User: Here is a nanobody designed against a bacterial DUF7689 domain-containing protein.

Target: MESLVEVFGGLDYEPCGNNGLESGFEKIALYERDGRFEHAALQTSTGRWRSKMGEGPVIEHPSPESLADGMYGNPTILMRRRRG

Starting design: QVQLQESGGGLVEAGGSLRLSCLGSGLTLKDYSVGWFRQAPGKEREFVASINEKGTTTNYADSVKGRFTISRDNAKNTVYLQMSSLKPEDTAVYYCAGKRRGYNPVWGQGTQVTVSS

Modelled complex:
């Protein structure tokens, strides 16, 4: 069971403590259910979030908590990296 | 054959109300977390509301909080979206989607809601 935190660390992501927009950074929220990875949501340049819903469309949502305790479990890990 | 079928859309004046239904066919919705989503022409599909399997957690987009209520009736194999105080900005095709652990999401075909000024 390799941590997805290590995988994203290899892509220059580091854990962060909030979902707010930070100048010079891009963020992801990692959803888990029962300790297993279920989904990742990506922060947009406006501070809103996008999620790919299986084979369906990308959907926009205001925060990681919009999908909490629902289709993909809970957003328990936030990570950020510097924009290239 | 597994599918979700939305109903209850239509034309309504601003300030009015509609109740959308998401009926499961060939599946037992009590095992699914369900969400409502909407898409206006030229815009991306956006989250509206969701309810977990147990019905104990609901989430709403900020734009609909206080006006829309998601609920489930497992005896009828149906999830509802009660929409009140409708605005022209709520005009869209409304979709339901269900997610069961270990399975891909299932989407409905959509129902049109049109709110006239």
């Amino acid at each position: 069971m390799e941590s997805l935190v290590e995988v994203f660390g290899g892509l220059d992501y580091e854990p962060c403590g909030n979902n707010g927009l930070e100048s010079g950074f891009e963020k992801i929220a990692l959803y888990e259910r029962d300790g297993r990875f279920e989904h990742a949501a990506l922060q947009t340049s406006t501070g809103r979030w996008r999620s790919k819903m299986g084979e369906g469309p990308v959907i926009e949502h205001p925060s990681p908590e919009s999908l909490a305790d629902g289709m993909y479990g809970n957003p328990t890990i936030l990570m950020r990296r510097r924009r290239g | 054959q597994v599918q979700l079928q939305e109903s209850g859309g239509g034309l309504v004046e601003a300030g009015g109300s509609l109740r959308l239904s998401c009926l499961g066919s060939g599946l037992t919705l009590k095992d699914y977390s369900v969400g409502w989503f909407r898409q206006a022409p030229g815009k991306e599909r956006e989250f509206v509301a969701s309810i977990n399997e147990k019905g104990t957690t609901t989430n709403y987009a900020d734009s609909v909080k206080g006006r829309f209520t998601i609920s489930r009736d497992n005896a009828k194999n149906t999830v509802y979206l009660q929409m009140s105080s409708l605005k022209p900005e709520d005009t869209a095709v409304y979709y339901c989607a269900g997610k069961r652990r270990g399975y891909n999401p299932v989407w409905g075909q959509g129902t049109q809601v049109t709110v006239s000024s």

How does it sit?

Model: The structures and binding changes here are a model's predictions, not observations. Numbering runs sequentially along each chain, not by an antibody scheme.

The binder's framework residues Phe37, Arg45, Phe47 and Trp107 cover a largely hydrophobic target surface that includes Met53, Pro57, Ile59 and Leu67. Arg45 and Phe47 also form backbone hydrogen bonds with target Glu60. The binder's CDR1 and CDR3 meet target Met71, while CDR2 lies along the stretch from Ser66 to Asp69.

User: What happens with Lys99 to Arg, in CDR3?

Model: The edit is predicted to improve binding. Lysine rests against target Met71 and Tyr72. Arginine keeps those contacts and adds a salt bridge to Glu38 and a hydrogen bond to the Met71 backbone, probably because its longer, forked side chain can reach both. This becomes the working design.

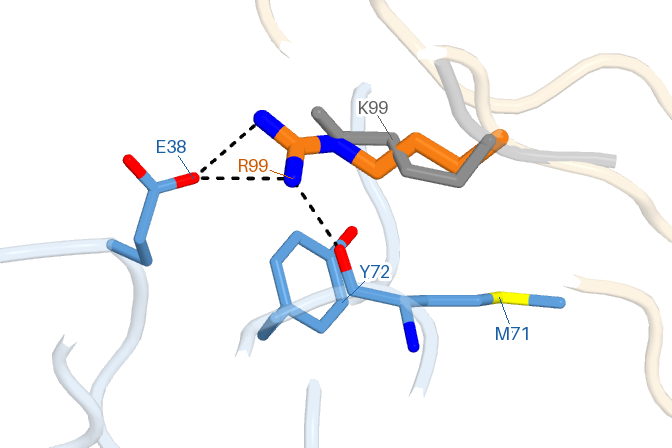
Lys99 to Arg beside Glu38, Met71 and Tyr72, with the old side chain gray, the new one orange and target residues blue. Only one of the repeated predictions is pictured each time, with dashes for its possible hydrogen bonds; only those that persist from model to model count as bonds in the text.

User: And Lys54 to Arg, in CDR2?

Model: It is predicted to be neutral. Neither side chain makes lasting contact with the target, and the working design keeps lysine.

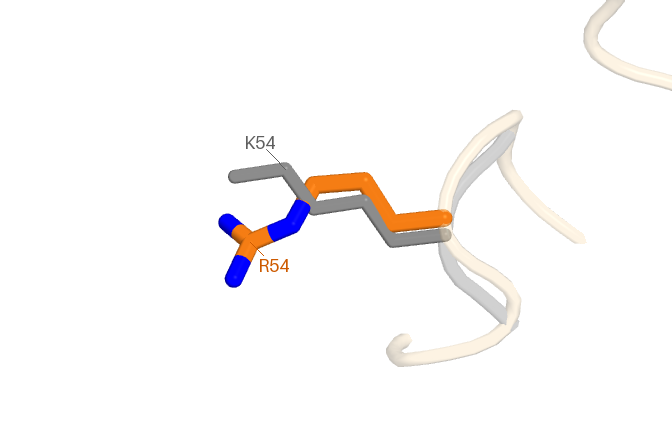
Lys54 to Arg, with no target residue near enough to draw.

User: What about Ser33 to Tyr in CDR1, with Arg99 to Ile and Arg101 to Ser in CDR3?

Model: Predicted affinity decreases sharply, and the binder cannot be placed reliably. In the working design, Ser33 fits against target Gly70 and Met71, while Arg99 and Arg101 form salt bridges with target Glu38 and Asp34. The variant adds bulk and removes both charges, so the blame cannot be divided.

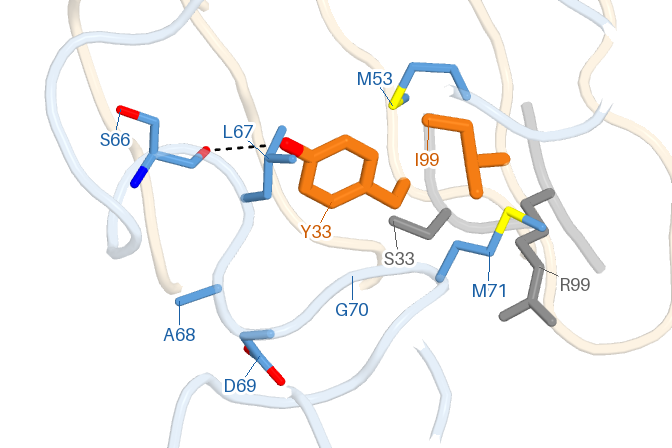
Ser33 to Tyr and Arg99 to Ile, near target Met53 and Ser66 through Met71.

User: Suppose Ser33 to Gly, Arg101 to Tyr and Pro105 to Asp go in together?

Model: That variant is predicted to bind worse. Gly33 only grazes target Gly70 and Met71, without serine's hydrogen bond to the Met71 backbone. Tyr101 trades target Arg33 and Asp34 for Arg36 and Glu38. Asp105 hydrogen bonds to target Tyr72 but gives up proline's contact with Met53 and Gly54. The binder's Arg99 also loses its backbone hydrogen bond. The new contacts apparently do not repay the losses.

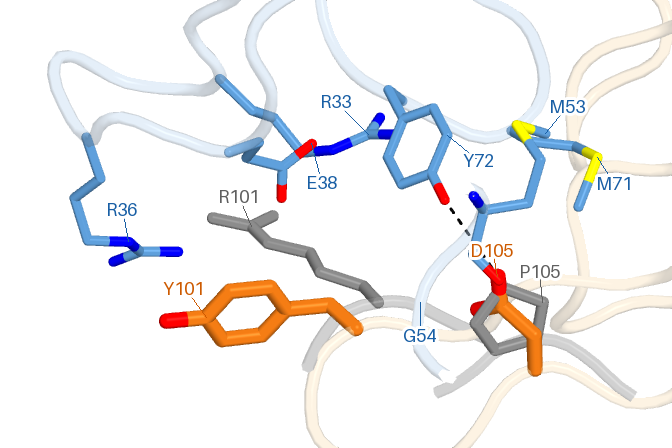
Arg101 to Tyr and Pro105 to Asp, among target Arg36, Glu38, Met53, Gly54 and Tyr72.

User: How does Arg101 to Lys fare?

Model: Predicted affinity is about the same. Lysine preserves both the contact with target Arg33 and the salt bridge to Asp34. The working design retains arginine.

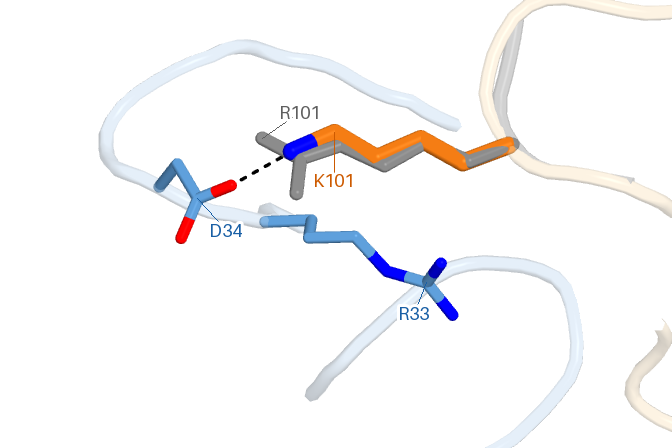
Arg101 to Lys beside target Arg33 and Asp34.

User: Gly98 to Ile, in CDR3?

Model: This is predicted to be strongly deleterious, leaving no dependable binding arrangement. Glycine only brushes target Met71, so a side chain here may crowd its neighbours or reshape the loop.

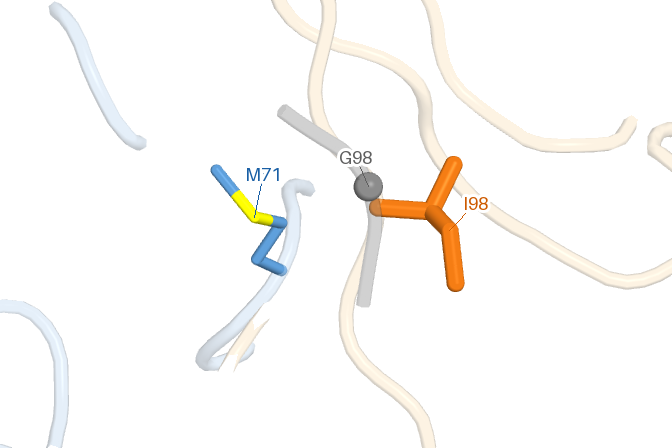
Gly98 to Ile near target Met71.

User: What does Pro105 to Tyr do?

Model: It is predicted to impair binding severely, and the binder's position becomes uncertain. Proline sits against target Met53 and Gly54. Its compact ring may suit that spot and steady CDR3 in a way tyrosine cannot.

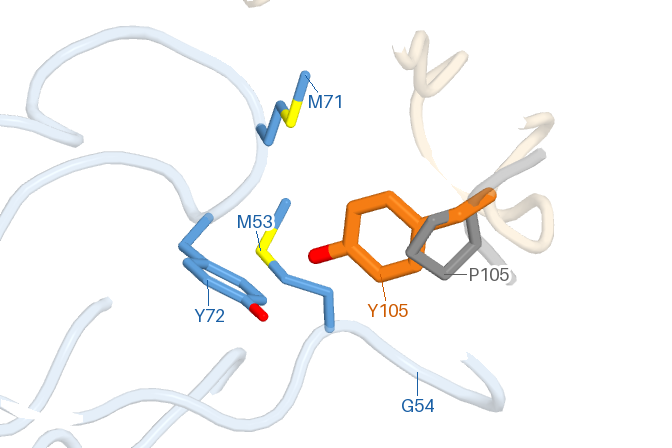
Pro105 to Tyr near target Met53, Gly54, Met71 and Tyr72.

User: And Ser33 to Val?

Model: The modelled interface deteriorates greatly, with no trustworthy placement. Serine lies close against target Gly70 and Met71 and hydrogen bonds to the latter's backbone. Valine cannot make that bond, and its branched shape may be too wide for the space.

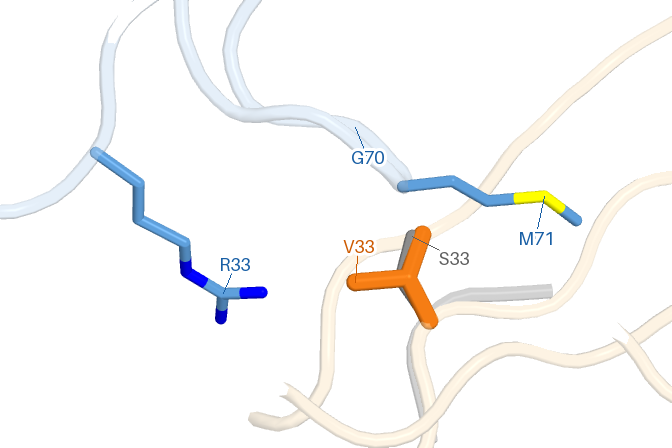
Ser33 to Val near target Arg33, Gly70 and Met71.

User: What about Gly98 to Met?

Model: Predicted affinity decreases. Methionine makes no more contact with target Met71 than glycine does, and the binder's Ser33 loses its Gly70 contact and its hydrogen bond to Met71. Flexible methionine seems less disruptive than isoleucine, but both suggest that bulk here disturbs the fit.

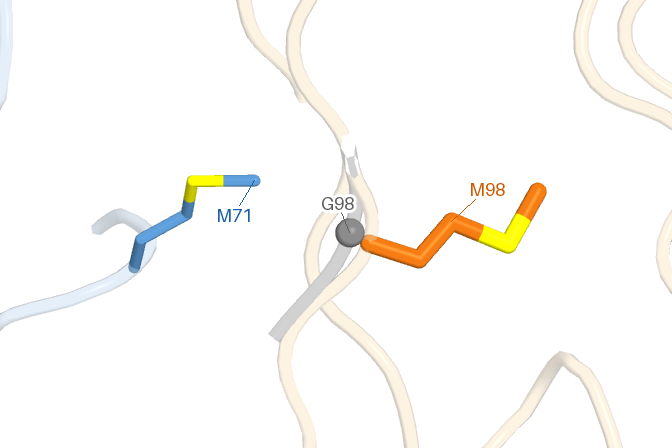
Gly98 to Met near target Met71.

User: Ser50 to Pro, in CDR2?

Model: The edit is predicted to be deleterious. Serine's faint contact with target Ser66 disappears, as do the backbone hydrogen bond between binder Phe47 and target Glu60 and Ser33's contact with Gly70. Proline may distort the strand that positions these neighbours.

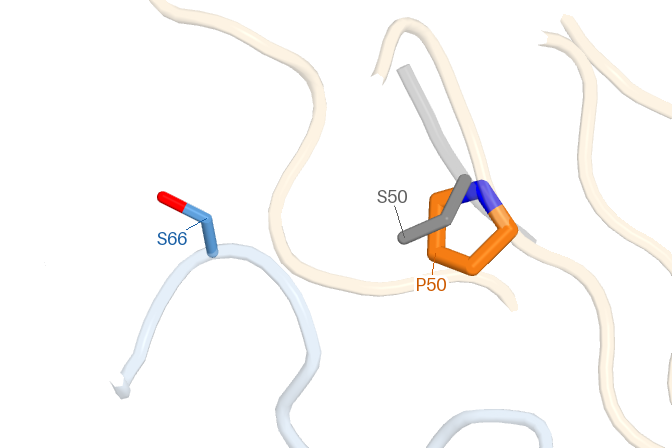
Ser50 to Pro near target Ser66.

User: How about Arg99 to Ile by itself?

Model: It is predicted to bind worse. Isoleucine still touches target Met71 and Tyr72 and adds Met53, but it cannot form the Glu38 salt bridge or the hydrogen bond to Met71. The binder's Asn52 also loses its bond to target Asp69. Hydrophobic contact seems a poor substitute for arginine's polar tip.

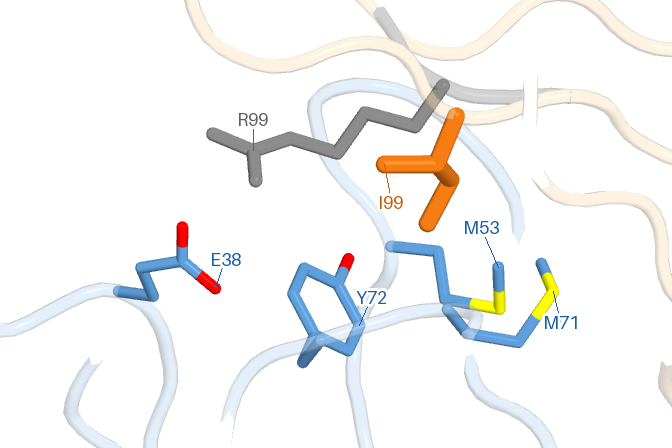
Arg99 to Ile among target Glu38, Met53, Met71 and Tyr72.

User: What follows from Gly35 to Ile, in CDR1?

Model: The modelled interface improves. Glycine hardly reaches target Met71, whereas isoleucine nestles against it, probably filling a hydrophobic gap. The binder's Phe37 exchanges contact with Met71 for Pro57, and its Glu44 and Glu46 no longer sit close to the like-charged target Glu60. Ile35 joins Arg99 in the working design.

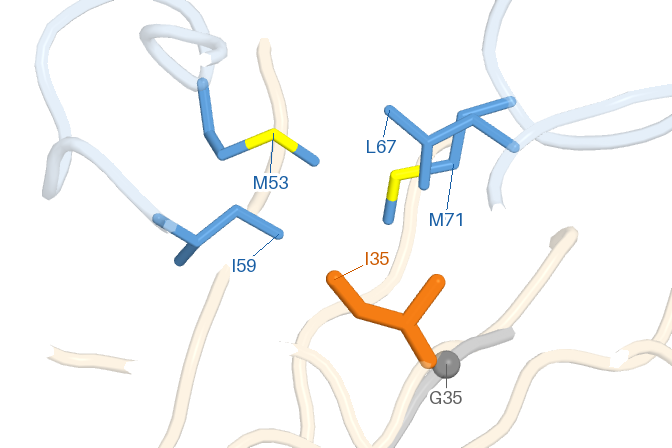
Gly35 to Ile among target Met53, Ile59, Leu67 and Met71.

User: And Arg101 to Pro?

Model: Predicted binding is essentially unchanged. Proline still touches target Arg33 but loses the Asp34 salt bridge. It also removes a positive charge from beside Arg33, so the two effects may cancel. Arginine stays.

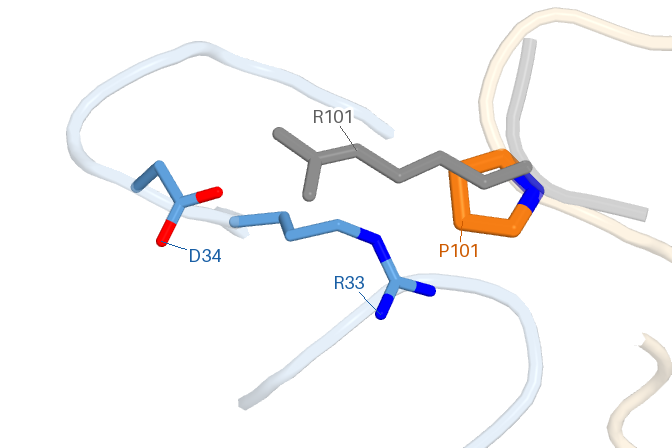
Arg101 to Pro beside target Arg33 and Asp34.

User: What if Ile35 to Gly is combined with Asn52 to Ser and Glu53 to Asp, both in CDR2?

Model: That is predicted to impair binding greatly. All three side chains shrink and lose their hold: Gly35 scarcely meets target Met71, Ser52 lacks the hydrogen bond to Asp69, and Asp53 lacks the salt bridge to target Arg33. The first edit undoes an earlier gain, but the shares of the other two are unknown.

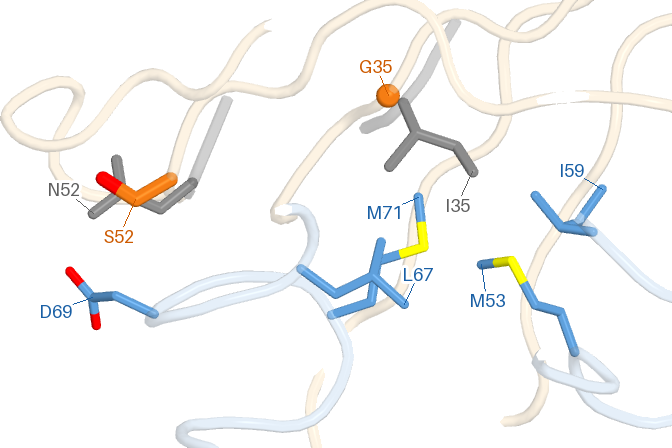
Ile35 to Gly and Asn52 to Ser, near target Met53, Ile59, Leu67, Asp69 and Met71.

User: Asn52 to Asp alone?

Model: Predicted affinity decreases steeply. Asparagine hydrogen bonds to target Asp69, while aspartate makes only marginal contact. The shape is nearly identical, so the likely cause is replacing a hydrogen bond donor with a negative charge facing another.

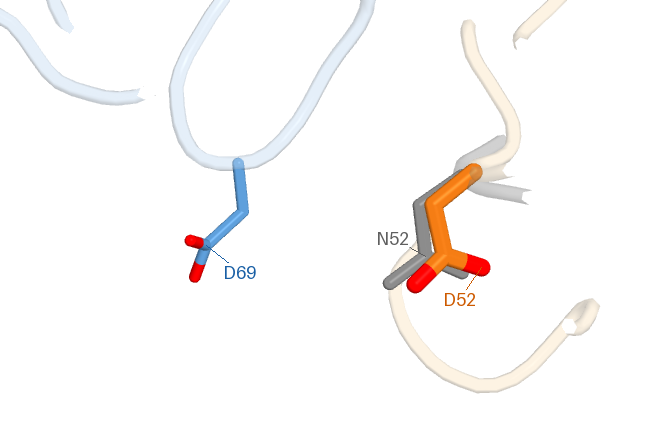
Asn52 to Asp beside target Asp69.

User: What about Ser33 to Ala, Ser50 to Leu and Lys54 to Arg together?

Model: The combination is predicted to be beneficial. Ala33 stays against target Gly70 and Met71 without serine's hydrogen bond. Leu50 gives up a hydrogen bond to the target's Ser66 backbone for contact with Leu67 and Gly70, and the binder's Asn59 now bonds to that backbone. Arg54 remains clear of the target, and that edit was neutral alone. Added hydrophobic contact is a plausible explanation, though the effects at 33 and 50 are not separated. All three enter the working design.

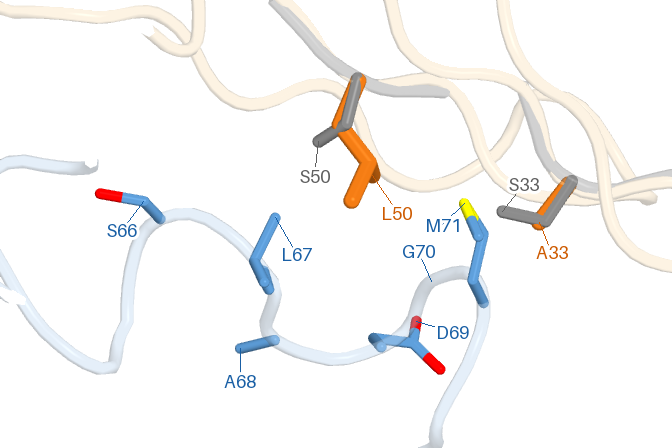
Ser33 to Ala and Ser50 to Leu, along target Ser66 through Met71.

User: And Leu50 to Trp, Thr57 to Ile and Pro105 to Arg?

Model: This variant is predicted to bind far worse, with no credible arrangement on the target. Larger side chains replace Leu50 against target Leu67 and Gly70, and Pro105 against Met53 and Gly54. Ile57 lacks the hydroxyl with which threonine can bond to target Asp69. Any of these could contribute.

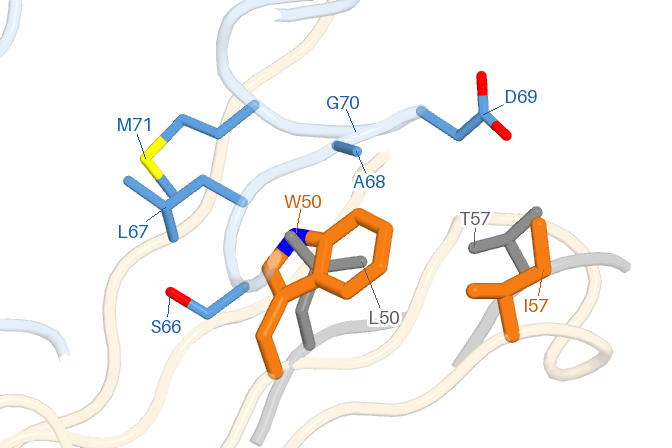
Leu50 to Trp and Thr57 to Ile, along target Ser66 through Met71.

User: How does Ile35 to Thr compare?

Model: The modelled interface deteriorates. Isoleucine now contacts both target Met53 and Met71, whereas the smaller, more polar threonine only skims Met71. The binder's Glu46 also loses a salt bridge to target Arg48. As with glycine, the hydrophobic space seems underfilled.

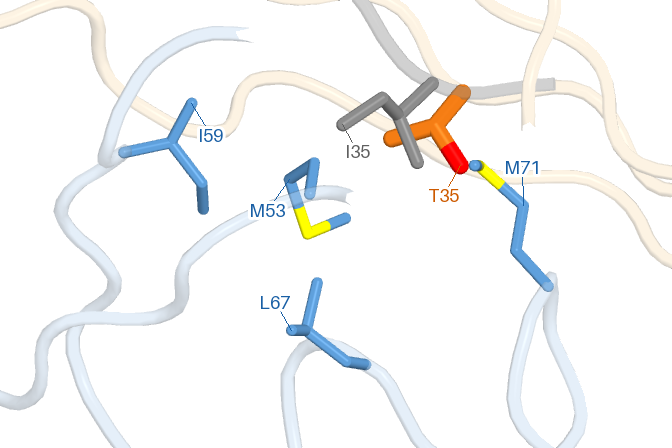
Ile35 to Thr among target Met53, Ile59, Leu67 and Met71.

User: What does Asn59 to Phe do, in CDR2?

Model: It is predicted to be highly deleterious. Asparagine hydrogen bonds to the backbone of target Glu65, Ser66 and Ala68. Phenylalanine leans on Glu65 and Ser66 but cannot supply those bonds, which probably explains the loss. The salt bridge from binder Glu46 to target Arg48 goes too.

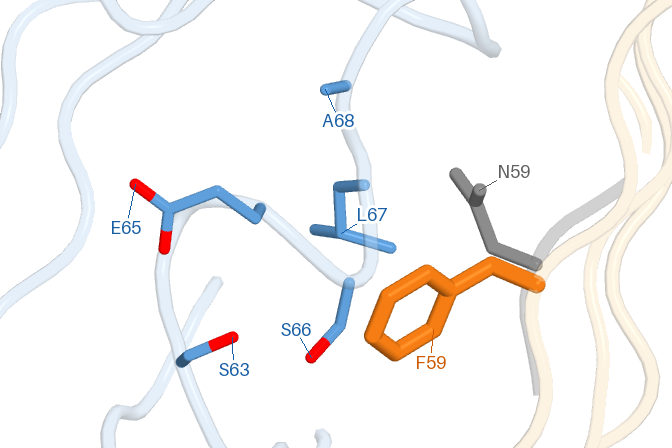
Asn59 to Phe near target Ser63, Glu65, Ser66, Leu67 and Ala68.

User: Which design comes out best overall?

Model: The one carrying Ser33 to Ala, Gly35 to Ile, Ser50 to Leu, Lys54 to Arg and Lys99 to Arg. It is predicted to bind far better than the start, and its interface is modelled with confidence.

Final design: QVQLQESGGGLVEAGGSLRLSCLGSGLTLKDYAVIWFRQAPGKEREFVALINERGTTTNYADSVKGRFTISRDNAKNTVYLQMSSLKPEDTAVYYCAGRRRGYNPVWGQGTQVTVSS

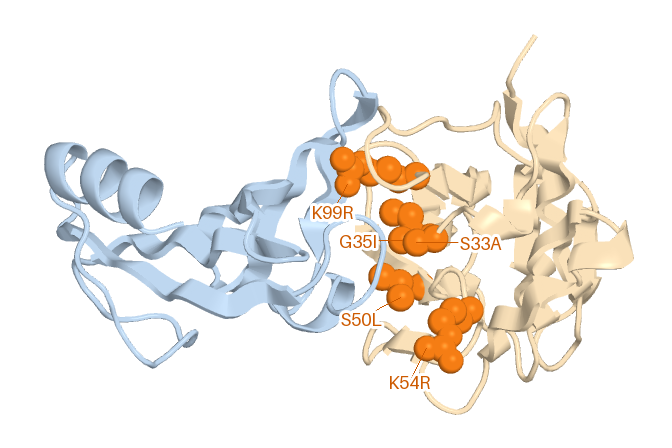
The whole final complex, with the target pale blue, the binder pale orange and side chains that differ from the start as orange spheres.

User: So what does this target want from a binder?

Model: The predictions favor a snug hydrophobic centre with specific polar contacts around it. Binder Ile35 covers target Met53 and Met71, while Leu50, introduced alongside Ala33, meets Leu67 and Gly70. The framework's Phe37, Arg45, Phe47 and Trp107 remain part of the interface, though no edit tests them.

Around that centre, the predictions favor Arg99 for target Glu38 and the Met71 backbone, Asn52 for Asp69, and Asn59 for the backbone around Ser66. Binder Thr57 and Glu53 also have polar partners but are never changed alone. Position 33 suits small alanine or serine, 98 suits glycine and 105 suits proline. Position 54 accepts lysine or arginine, and 101 accepts either of those or proline.

The edits to avoid, by these predictions, are bulk at binder positions 33, 98 or 105, proline at 50, a small or polar residue at 35, a negative charge at 52, and hydrophobic replacements for the hydrogen-bonding side chains at 59 and 99.